Variants of a minibinder against a plant haloacid dehalogenase-like hydrolase

The target is a haloacid dehalogenase-like hydrolase domain-containing protein from Embryophyta: MRNSLAGAVLPIRRLAIMATAGANSHAKPPLKGIVFDMDGTLTVPCIDFQLMYKRTLGEDHPDVVNNSPIDILHEISSWSPDKQVRAYAIITEIEKEAHGKLQIMPGAKEVCSFLDVRRIRRGLITRNVKDSVDYFHSRFGLKAFAPALSREFTPYKPSPAPLLHICDVWGMSPSQVMMVGDSASDDIVCGNRAGALTCLLDESGRYETGSLPDEQTPTHKIQSFYDIISILDNYDLQSAETG

The starting binder has 68 residues: MEEYILEEFDPKDSPDMPDADRGVILKVKDHFGFLFVKDGKFYMKDLKNNEPPKEFDSPEEAIDFLLQ

Predicted structure:
């Protein structure tokens, strides 16, 4: 693992101490791949959810009036087919309008670069549509997340199905994959149900009060996307390609 | 005693300086960086912000920058 950058870099013996100490590798669990949510995880939140909820549920809906947490896709899942089609059209339109405000999450480029130089596989699972995923990739010039699964893949989160599909595509046990997202009830539940490691990005601290239910309890909780690199130091990172 | 992680990578796998001669992942204490070498100069990308790699005359100066 240690490379010799003779003459151009610091003497290896001065630099090796942490690698040796952290390389109590017999104790470090393997990690082969990472899967990310998109909105609020890889991108800064920019979707006008208040408008979405008002236009789908109505301005007078109790959860809209009270600004209560809403899982809009769950809410509409029991509606008649005609109502569902109209709701999805509204949701998609608002998601597309957010494209003009789209910003990469601070740290996302750096973490992707870190994974790529170590040849760790990275995938994406979102409840947004494929067009939004395509826009995300084109806008920021990142190497593609592969696989990248959008809302058209069913069942979607919090079902573990999309994550299990990615594990199957990669030929990996879910226990060697980490699901990263900003929603405990969606991303963390998805990962936990799949038997994966989970990392909850809680920049705003909205999960600070009280304990999360067991199914919503992540392996790791972080306040900044940059912290993912530090989390990864706890694992034996295993390249997708033979050394 | 400072703790380091040093692992070489192919600069072409990173968008920061794909034309560098060499690239090294560094961890010093809780700071992470990419140290690139190009034409006898050293470049440090601090992985805790989005600033481009900064040029230095020596690896020691680049590490001092990372530790700020």
């Amino acid at each position: 693992m240690r490379n010799s950058l003779a003459g151009a870099v610091l003497p290896i013996r001065r630099l090796a101490i942490m690698a040796t100490a952290g390389a109590n590798s017999h104790a470090k669990p393997p990690l082969k791949g990472i899967v990310f949510d998109m909105d609020g995880t890889l991108t800064v939140p920019c979707i006008d959810f208040q408008l979405m909820y008002k236009r789908t549920l109505g301005e007078d809906h109790p959860d809209v009036v009270n600004n209560s947490p809403i899982d809009i896709l769950h809410e509409i899942s029991s509606w008649s087919p005609d109502k569902q089609v109209r709701a999805y059209a509204i949701i998609t339109e608002i998601e597309k309008e957010a494209h003009g405000k789209l910003q990469i999450m601070p740290g996302a480029k750096e973490v992707c670069s870190f994974l790529d130089v170590r040849r760790i596989r990275r995938g994406l699972i979102t409840r947004n549509v494929k067009d939004s995923v395509d826009y995300f990739h084109s806008r920021f010039g990142l190497k593609a997340f592969a696989p990248a699964l959008s809302r058209e893949f069913t069942p979607y989160k919090p079902s573990p199905a999309p994550l299990l599909h990615i594990c199957d595509v990669w030929g990996m046990s879910p226990s060697q994959v980490m699901m990263v997202g900003d929603s405990a009830s969606d991303d963390i539940v998805c990962g936990n149900r799949a038997g994966a490691l989970t990392c909850l990005l809680d920049e705003s601290g909205r999960y600070e009060t009280g304990s999360l239910p067991d199914e919503q309890t992540p392996t790791h909780k972080i306040q900044s996307f940059y912290d993912i690199i530090s989390i990864l130091d706890n694992y034996d990172l295993q390249s997708a390609e033979t050394g | 005693m400072e703790e380091y992680i040093l692992e070489e990578f192919d600069p072409k796998d990173s968008p920061d300086m794909p034309d560098a001669d060499r690239g090294v992942i560094l961890k010093v204490k809780d700071h992470f960086g990419f140290l690139f070498v190009k034409d006898g100069k050293f470049y440090m990308k601090d992985l805790k912000n989005n600033e481009p790699p900064k040029e230095f005359d020596s690896p020691e100066e680049a590490i001092d920058f990372l530790l700020q």

The site is mostly helical. The binder's strands and loops cover hydrophobic target residues Phe114, Val117 and Ile229, along with charged Glu110, Arg118, Arg119 and Asp233, and reach the target's N-terminal segment. All structures, and the binding outcomes drawn from them, are computed rather than measured. Every mutation is made in the binder, on the best design so far, called the parent sequence.

The first design, p.Glu7His, replaces a strand glutamate that lies against target Arg118 and forms a salt bridge with it. Carrying this mutation, the binder is predicted to bind far worse than the parent sequence. No reliable pose emerges, suggesting that the charge pair matters in this background.

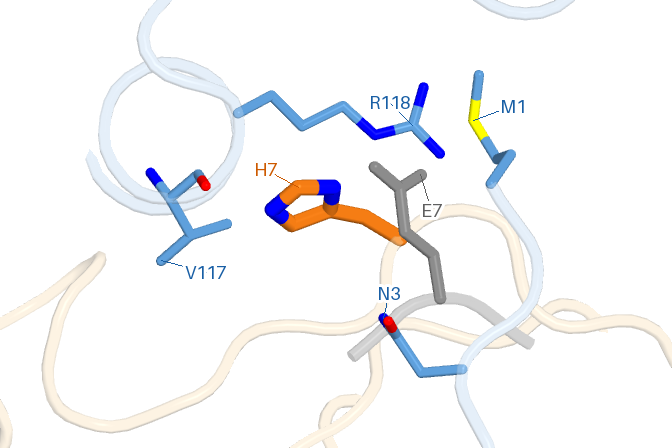
p.Glu7His overlaid on the parent pose near target Val117 and Arg118, with the old side chain gray, the new one orange and target residues blue. Throughout, dashed lines are the polar contacts of just the one model drawn; the discussion ignores those that don't recur across predictions.

The mutation p.Asn49Glu alters a loop residue that grazes target Glu110 and Tyr226. Engineered into the parent sequence, it roughly preserves predicted binding and is not kept. The pose shifts and binder Tyr4 leaves target Arg14, but the glutamate stays peripheral, which may explain the tolerance.

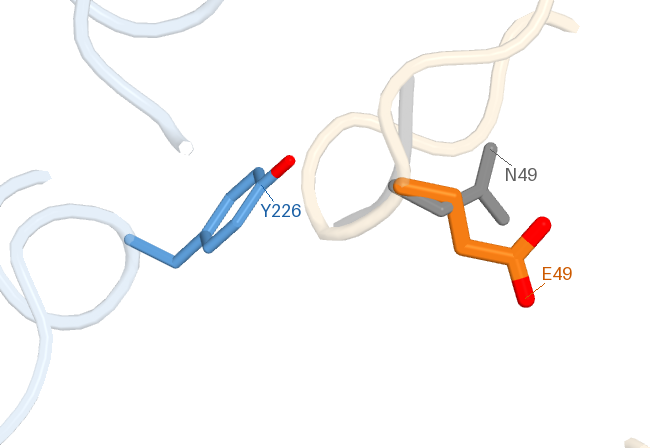
p.Asn49Glu beside target Tyr226.

Next, p.Glu3Val changes a loop residue resting on target Ile17, while p.Glu8Tyr changes a strand residue brushing target Ser4. Checked in silico, the pair looks like a large downgrade. The binder cannot be placed with confidence, and neither mutation can be singled out.

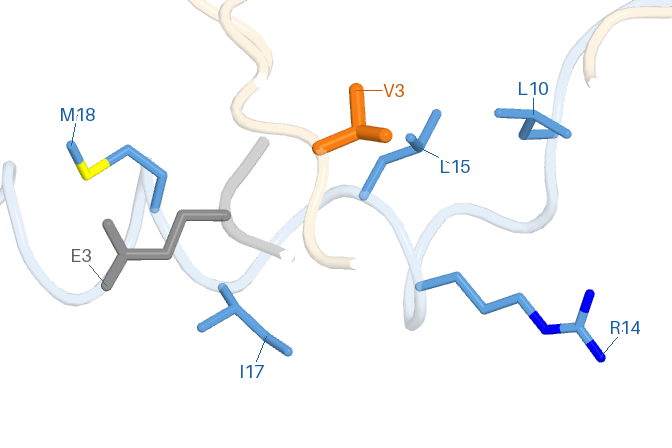
p.Glu3Val overlaid on the parent pose near target Arg14, Leu15 and Ile17.

Another design combines p.Met1Trp, at a position without stable target contact, and p.Leu47Tyr, at a loop leucine packed against target Glu110 and Ile229. With both, the binder is expected to bind far less avidly. Its pose is uncertain. Tyrosine may be too bulky for the leucine's place, though the tryptophan could contribute.

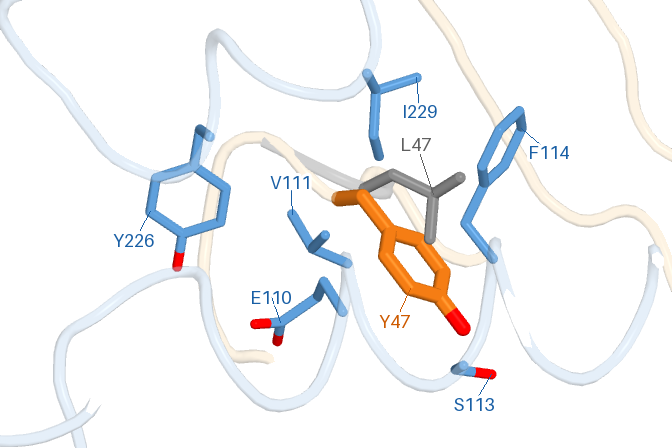
p.Leu47Tyr overlaid on the parent pose among target Glu110, Phe114 and Ile229.

The pair p.Leu6Lys and p.Leu47Lys puts charges where a strand leucine meets target Leu15 and the loop leucine meets target Glu110 and Ile229. Modelled binding drops sharply, leaving no dependable pose. Lost hydrophobic packing at either position is a plausible cause.

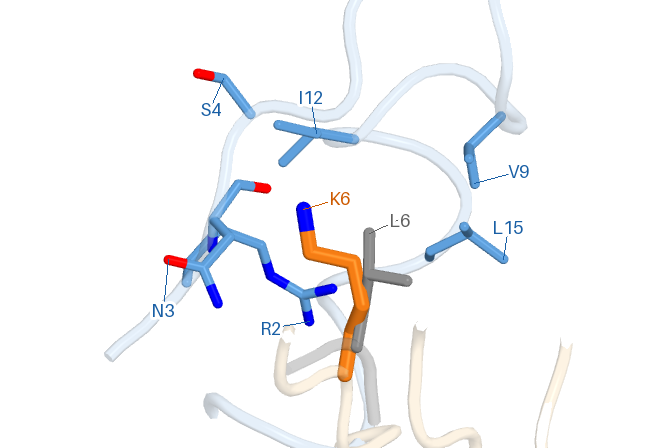
p.Leu6Lys overlaid on the parent pose near target Val9, Ile12 and Leu15.

The mutation p.Arg22Glu reverses the charge of a strand residue lying against target Leu5. The computed call is strongly favorable, and this design becomes the parent sequence. Binder Glu22 has no lasting target contact, the pose shifts, and binder Tyr4 loses target Arg14. These contacts do not explain the gain.

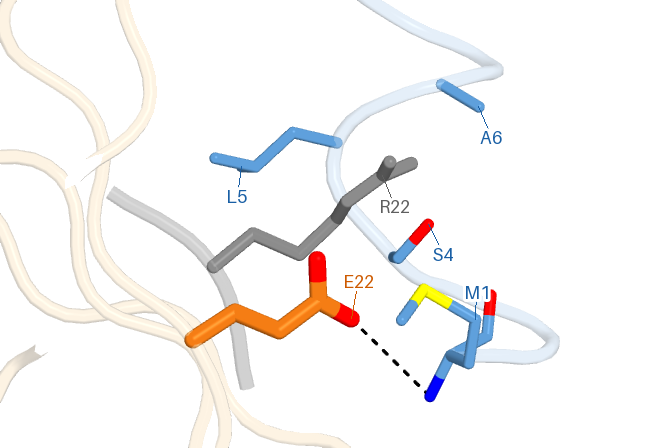
p.Arg22Glu near target Ser4, Leu5 and Ala6.

In the fourth strand, p.Phe42Ile replaces a ring that has no consistent target contact in the parent sequence. Carrying isoleucine, the binder is predicted to bind far worse. No convincing complex forms in the model, perhaps because the ring supports the binder's own fold.

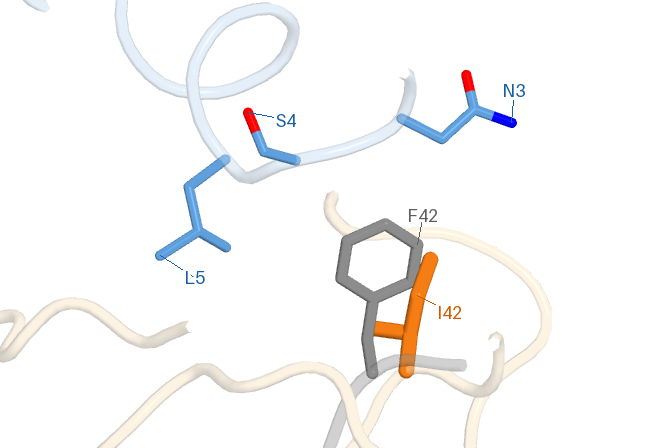
p.Phe42Ile overlaid on the parent pose near target Asn3, Ser4 and Leu5.

The mutations p.Phe9Leu and p.Phe34Leu shrink two strand residues, the first touching target Val117 and the second target Ser113, Phe114 and Val117. Engineered together, they greatly loosen predicted binding. The pose is unresolved. Leucines probably cover this patch less fully than aromatic rings, although the two effects are not separated.

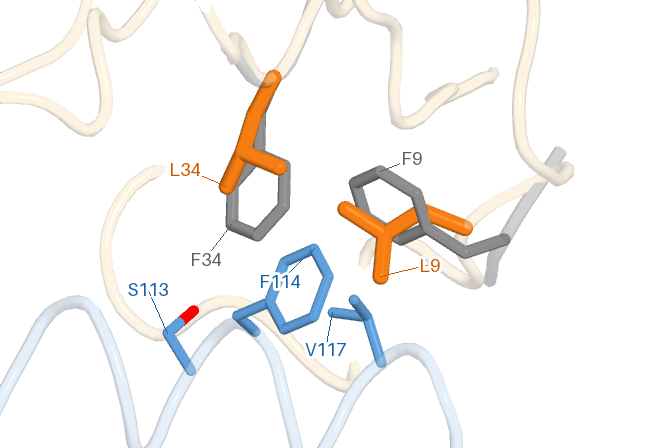
p.Phe9Leu and p.Phe34Leu overlaid on the parent pose at target Ser113, Phe114 and Val117.

The mutation p.Leu47Ala trims the loop leucine, which now rests on target Ile229. In silico, it looks like a severe downgrade. No reliable pose remains, probably because a methyl group cannot reach the surface that leucine covers.

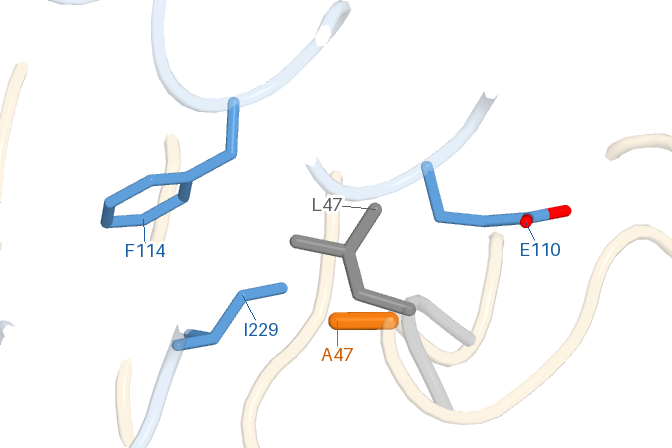
p.Leu47Ala overlaid on the parent pose near target Glu110, Phe114 and Ile229.

Two loop mutations follow: p.Glu3Pro, at a residue now lacking regular target contact, and p.Lys48Ser, at one that skims target Tyr226 and Ser230. With these, the binder is expected to bind much less avidly. Its placement is uncertain, and such sparse contacts do not account for the loss.

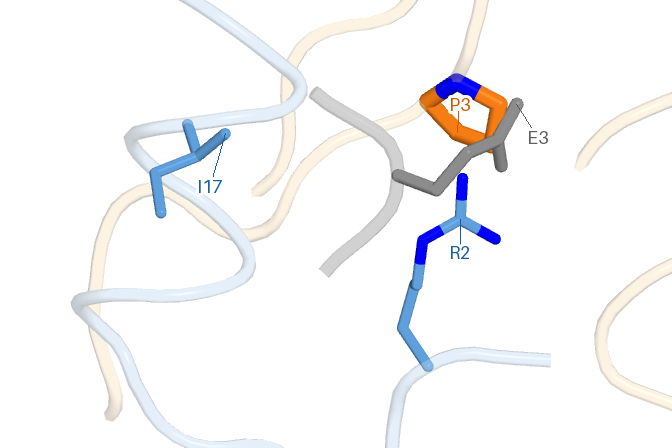
p.Glu3Pro with target Arg2 and Ile17.

The next design pairs p.Asn50Gly, in a loop whose backbone hydrogen-bonds to target Tyr226, with p.Pro59Leu, at a helix position currently without a steady target partner. Binding rises, per model, and both mutations are carried forward. Binder Gly50 keeps the hydrogen bond, Leu59 meets target Leu15, and binder Leu47 regains target Glu110. Added hydrophobic contact or a more accommodating loop could be responsible.

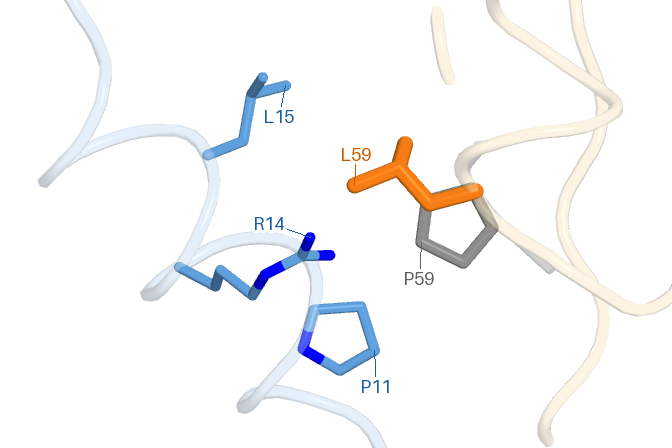
p.Pro59Leu near target Pro11, Arg14 and Leu15, with the old binder overlaid on the new pose.

In the strands, p.Glu7His is combined with p.Val24Tyr. The glutamate now lies against target Arg118 without a salt bridge, and the valine touches target Ile12. The computed call is favorable, and both enter the parent sequence. Binder His7 packs against and hydrogen-bonds to target Arg118, Tyr24 only grazes target Val9, and binder Ile5 settles onto target Ile12 and Ala16. Histidine may be acceptable here, unlike in the first design, because there is no salt bridge left to lose, but neither mutation can be credited alone.

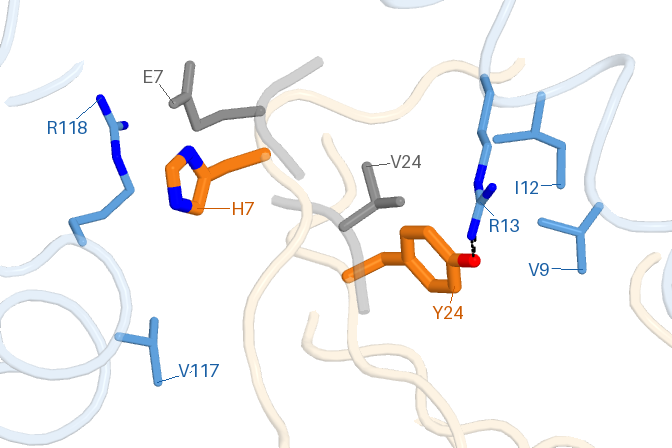
p.Glu7His and p.Val24Tyr with target Val9, Ile12 and Arg118.

The mutation p.Ile5Phe enlarges the loop residue on target Ile12 and Ala16, while p.Asn49Val changes the one brushing target Glu110 and Tyr226. Carrying both, the binder is predicted to bind much like the parent sequence, which is retained. Binder Phe5 makes no stable contact, Val49 stays marginal, and Lys48 gains a hydrogen bond to target Ser230, possibly offsetting the lost packing.

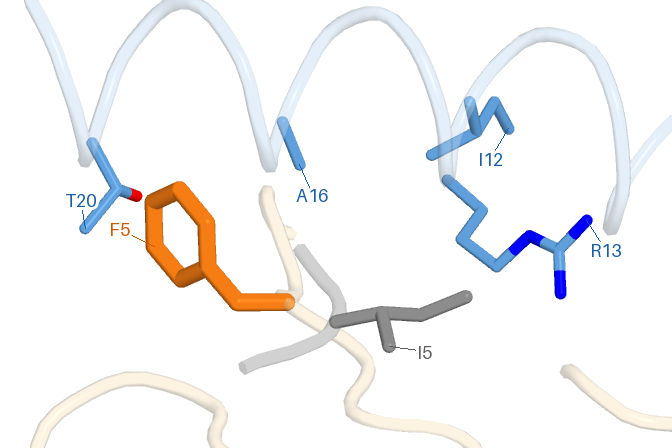
p.Ile5Phe near target Ile12, Arg13 and Ala16.

In the second strand, p.Leu26Pro replaces a residue with no persistent target contact. Engineered into the parent sequence, it greatly loosens modelled binding. The proline has no such contact either, but binder Ile5 loses target Ala16 and binder Ile25 loses target Val117. Lacking a backbone amide hydrogen, proline probably distorts the strand.

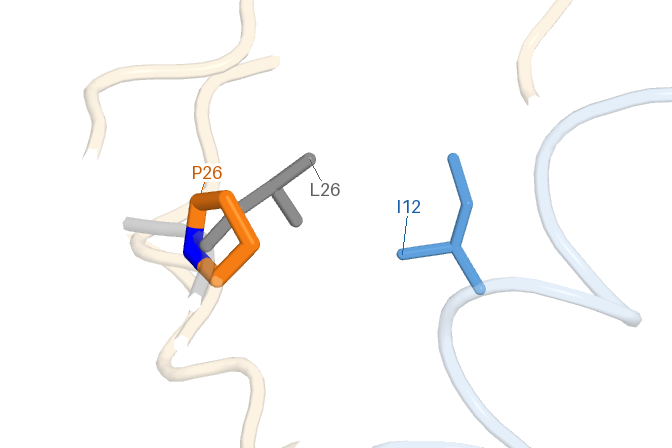
p.Leu26Pro with target Ile12.

The pair p.Lys27Ala and p.Leu47Arg replaces a strand lysine salt-bridged to target Asp233 and the leucine on target Glu110 and Ile229. Checked in silico, it looks like a major downgrade. No trustworthy pose results, and either the missing charge pair or the added charge on a hydrophobic surface could be the cause.

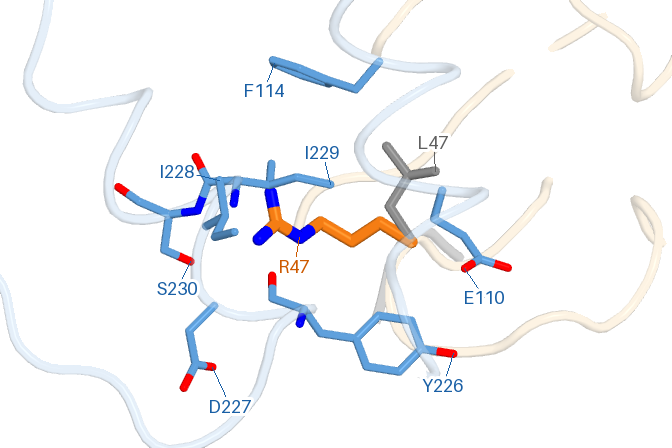
p.Leu47Arg overlaid on the parent pose among target Glu110, Phe114, Tyr226 and Ile229.

On its own, p.Leu47Lys places an amine where leucine contacts target Glu110 and Ile229. With it, the binder is expected to bind far less avidly. The pose is again undetermined, suggesting that possible pairing with target Glu110 cannot replace leucine's nonpolar fit.

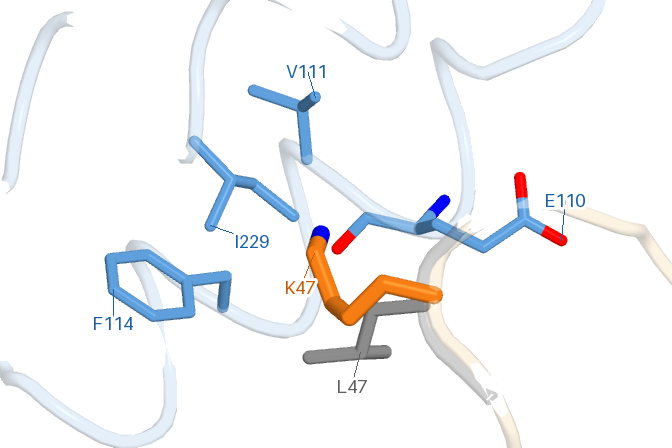
p.Leu47Lys overlaid on the parent pose near target Glu110, Phe114 and Ile229.

The best design carries p.Glu7His, p.Arg22Glu, p.Val24Tyr, p.Asn50Gly and p.Pro59Leu. Its interface is confidently modelled, and it is predicted to bind far better than the start. Its sequence is: MEEYILHEFDPKDSPDMPDADEGYILKVKDHFGFLFVKDGKFYMKDLKNGEPPKEFDSLEEAIDFLLQ

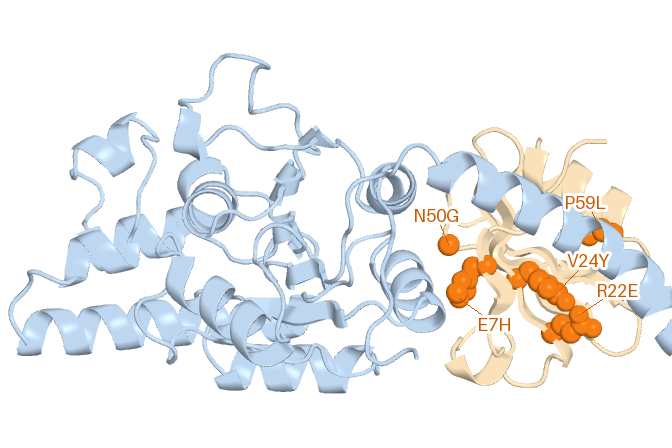
The final complex, with the target pale blue, the binder pale orange and side chains that differ from the start as orange spheres.

The predictions favor a hydrophobic binder face: aromatic Phe9 and Phe34 with aliphatic Ile25 over the target's Phe114 and Val117 patch, and binder Phe32 and Leu47 on target Ile229. Around it, binder Asp13, Lys27 and Lys45 pair with target Arg119, Asp233 and Glu110, respectively, while binder His7 and the Gly50 backbone hydrogen-bond to target Arg118 and Tyr226. Binder Tyr4, Ile5 and Phe42 supply nonpolar contact with the target's N-terminal helical segment.

Glutamate is favored over arginine at binder position 22 for reasons the contacts leave open, and position 49 appears tolerant. The other retained mutations are supported only as pairs, with His7 depending on its background. The predictions argue against shortening or charging binder Leu47, replacing Phe9 and Phe34 together with leucine, exchanging Phe42 for isoleucine, or putting proline into the strand at position 26.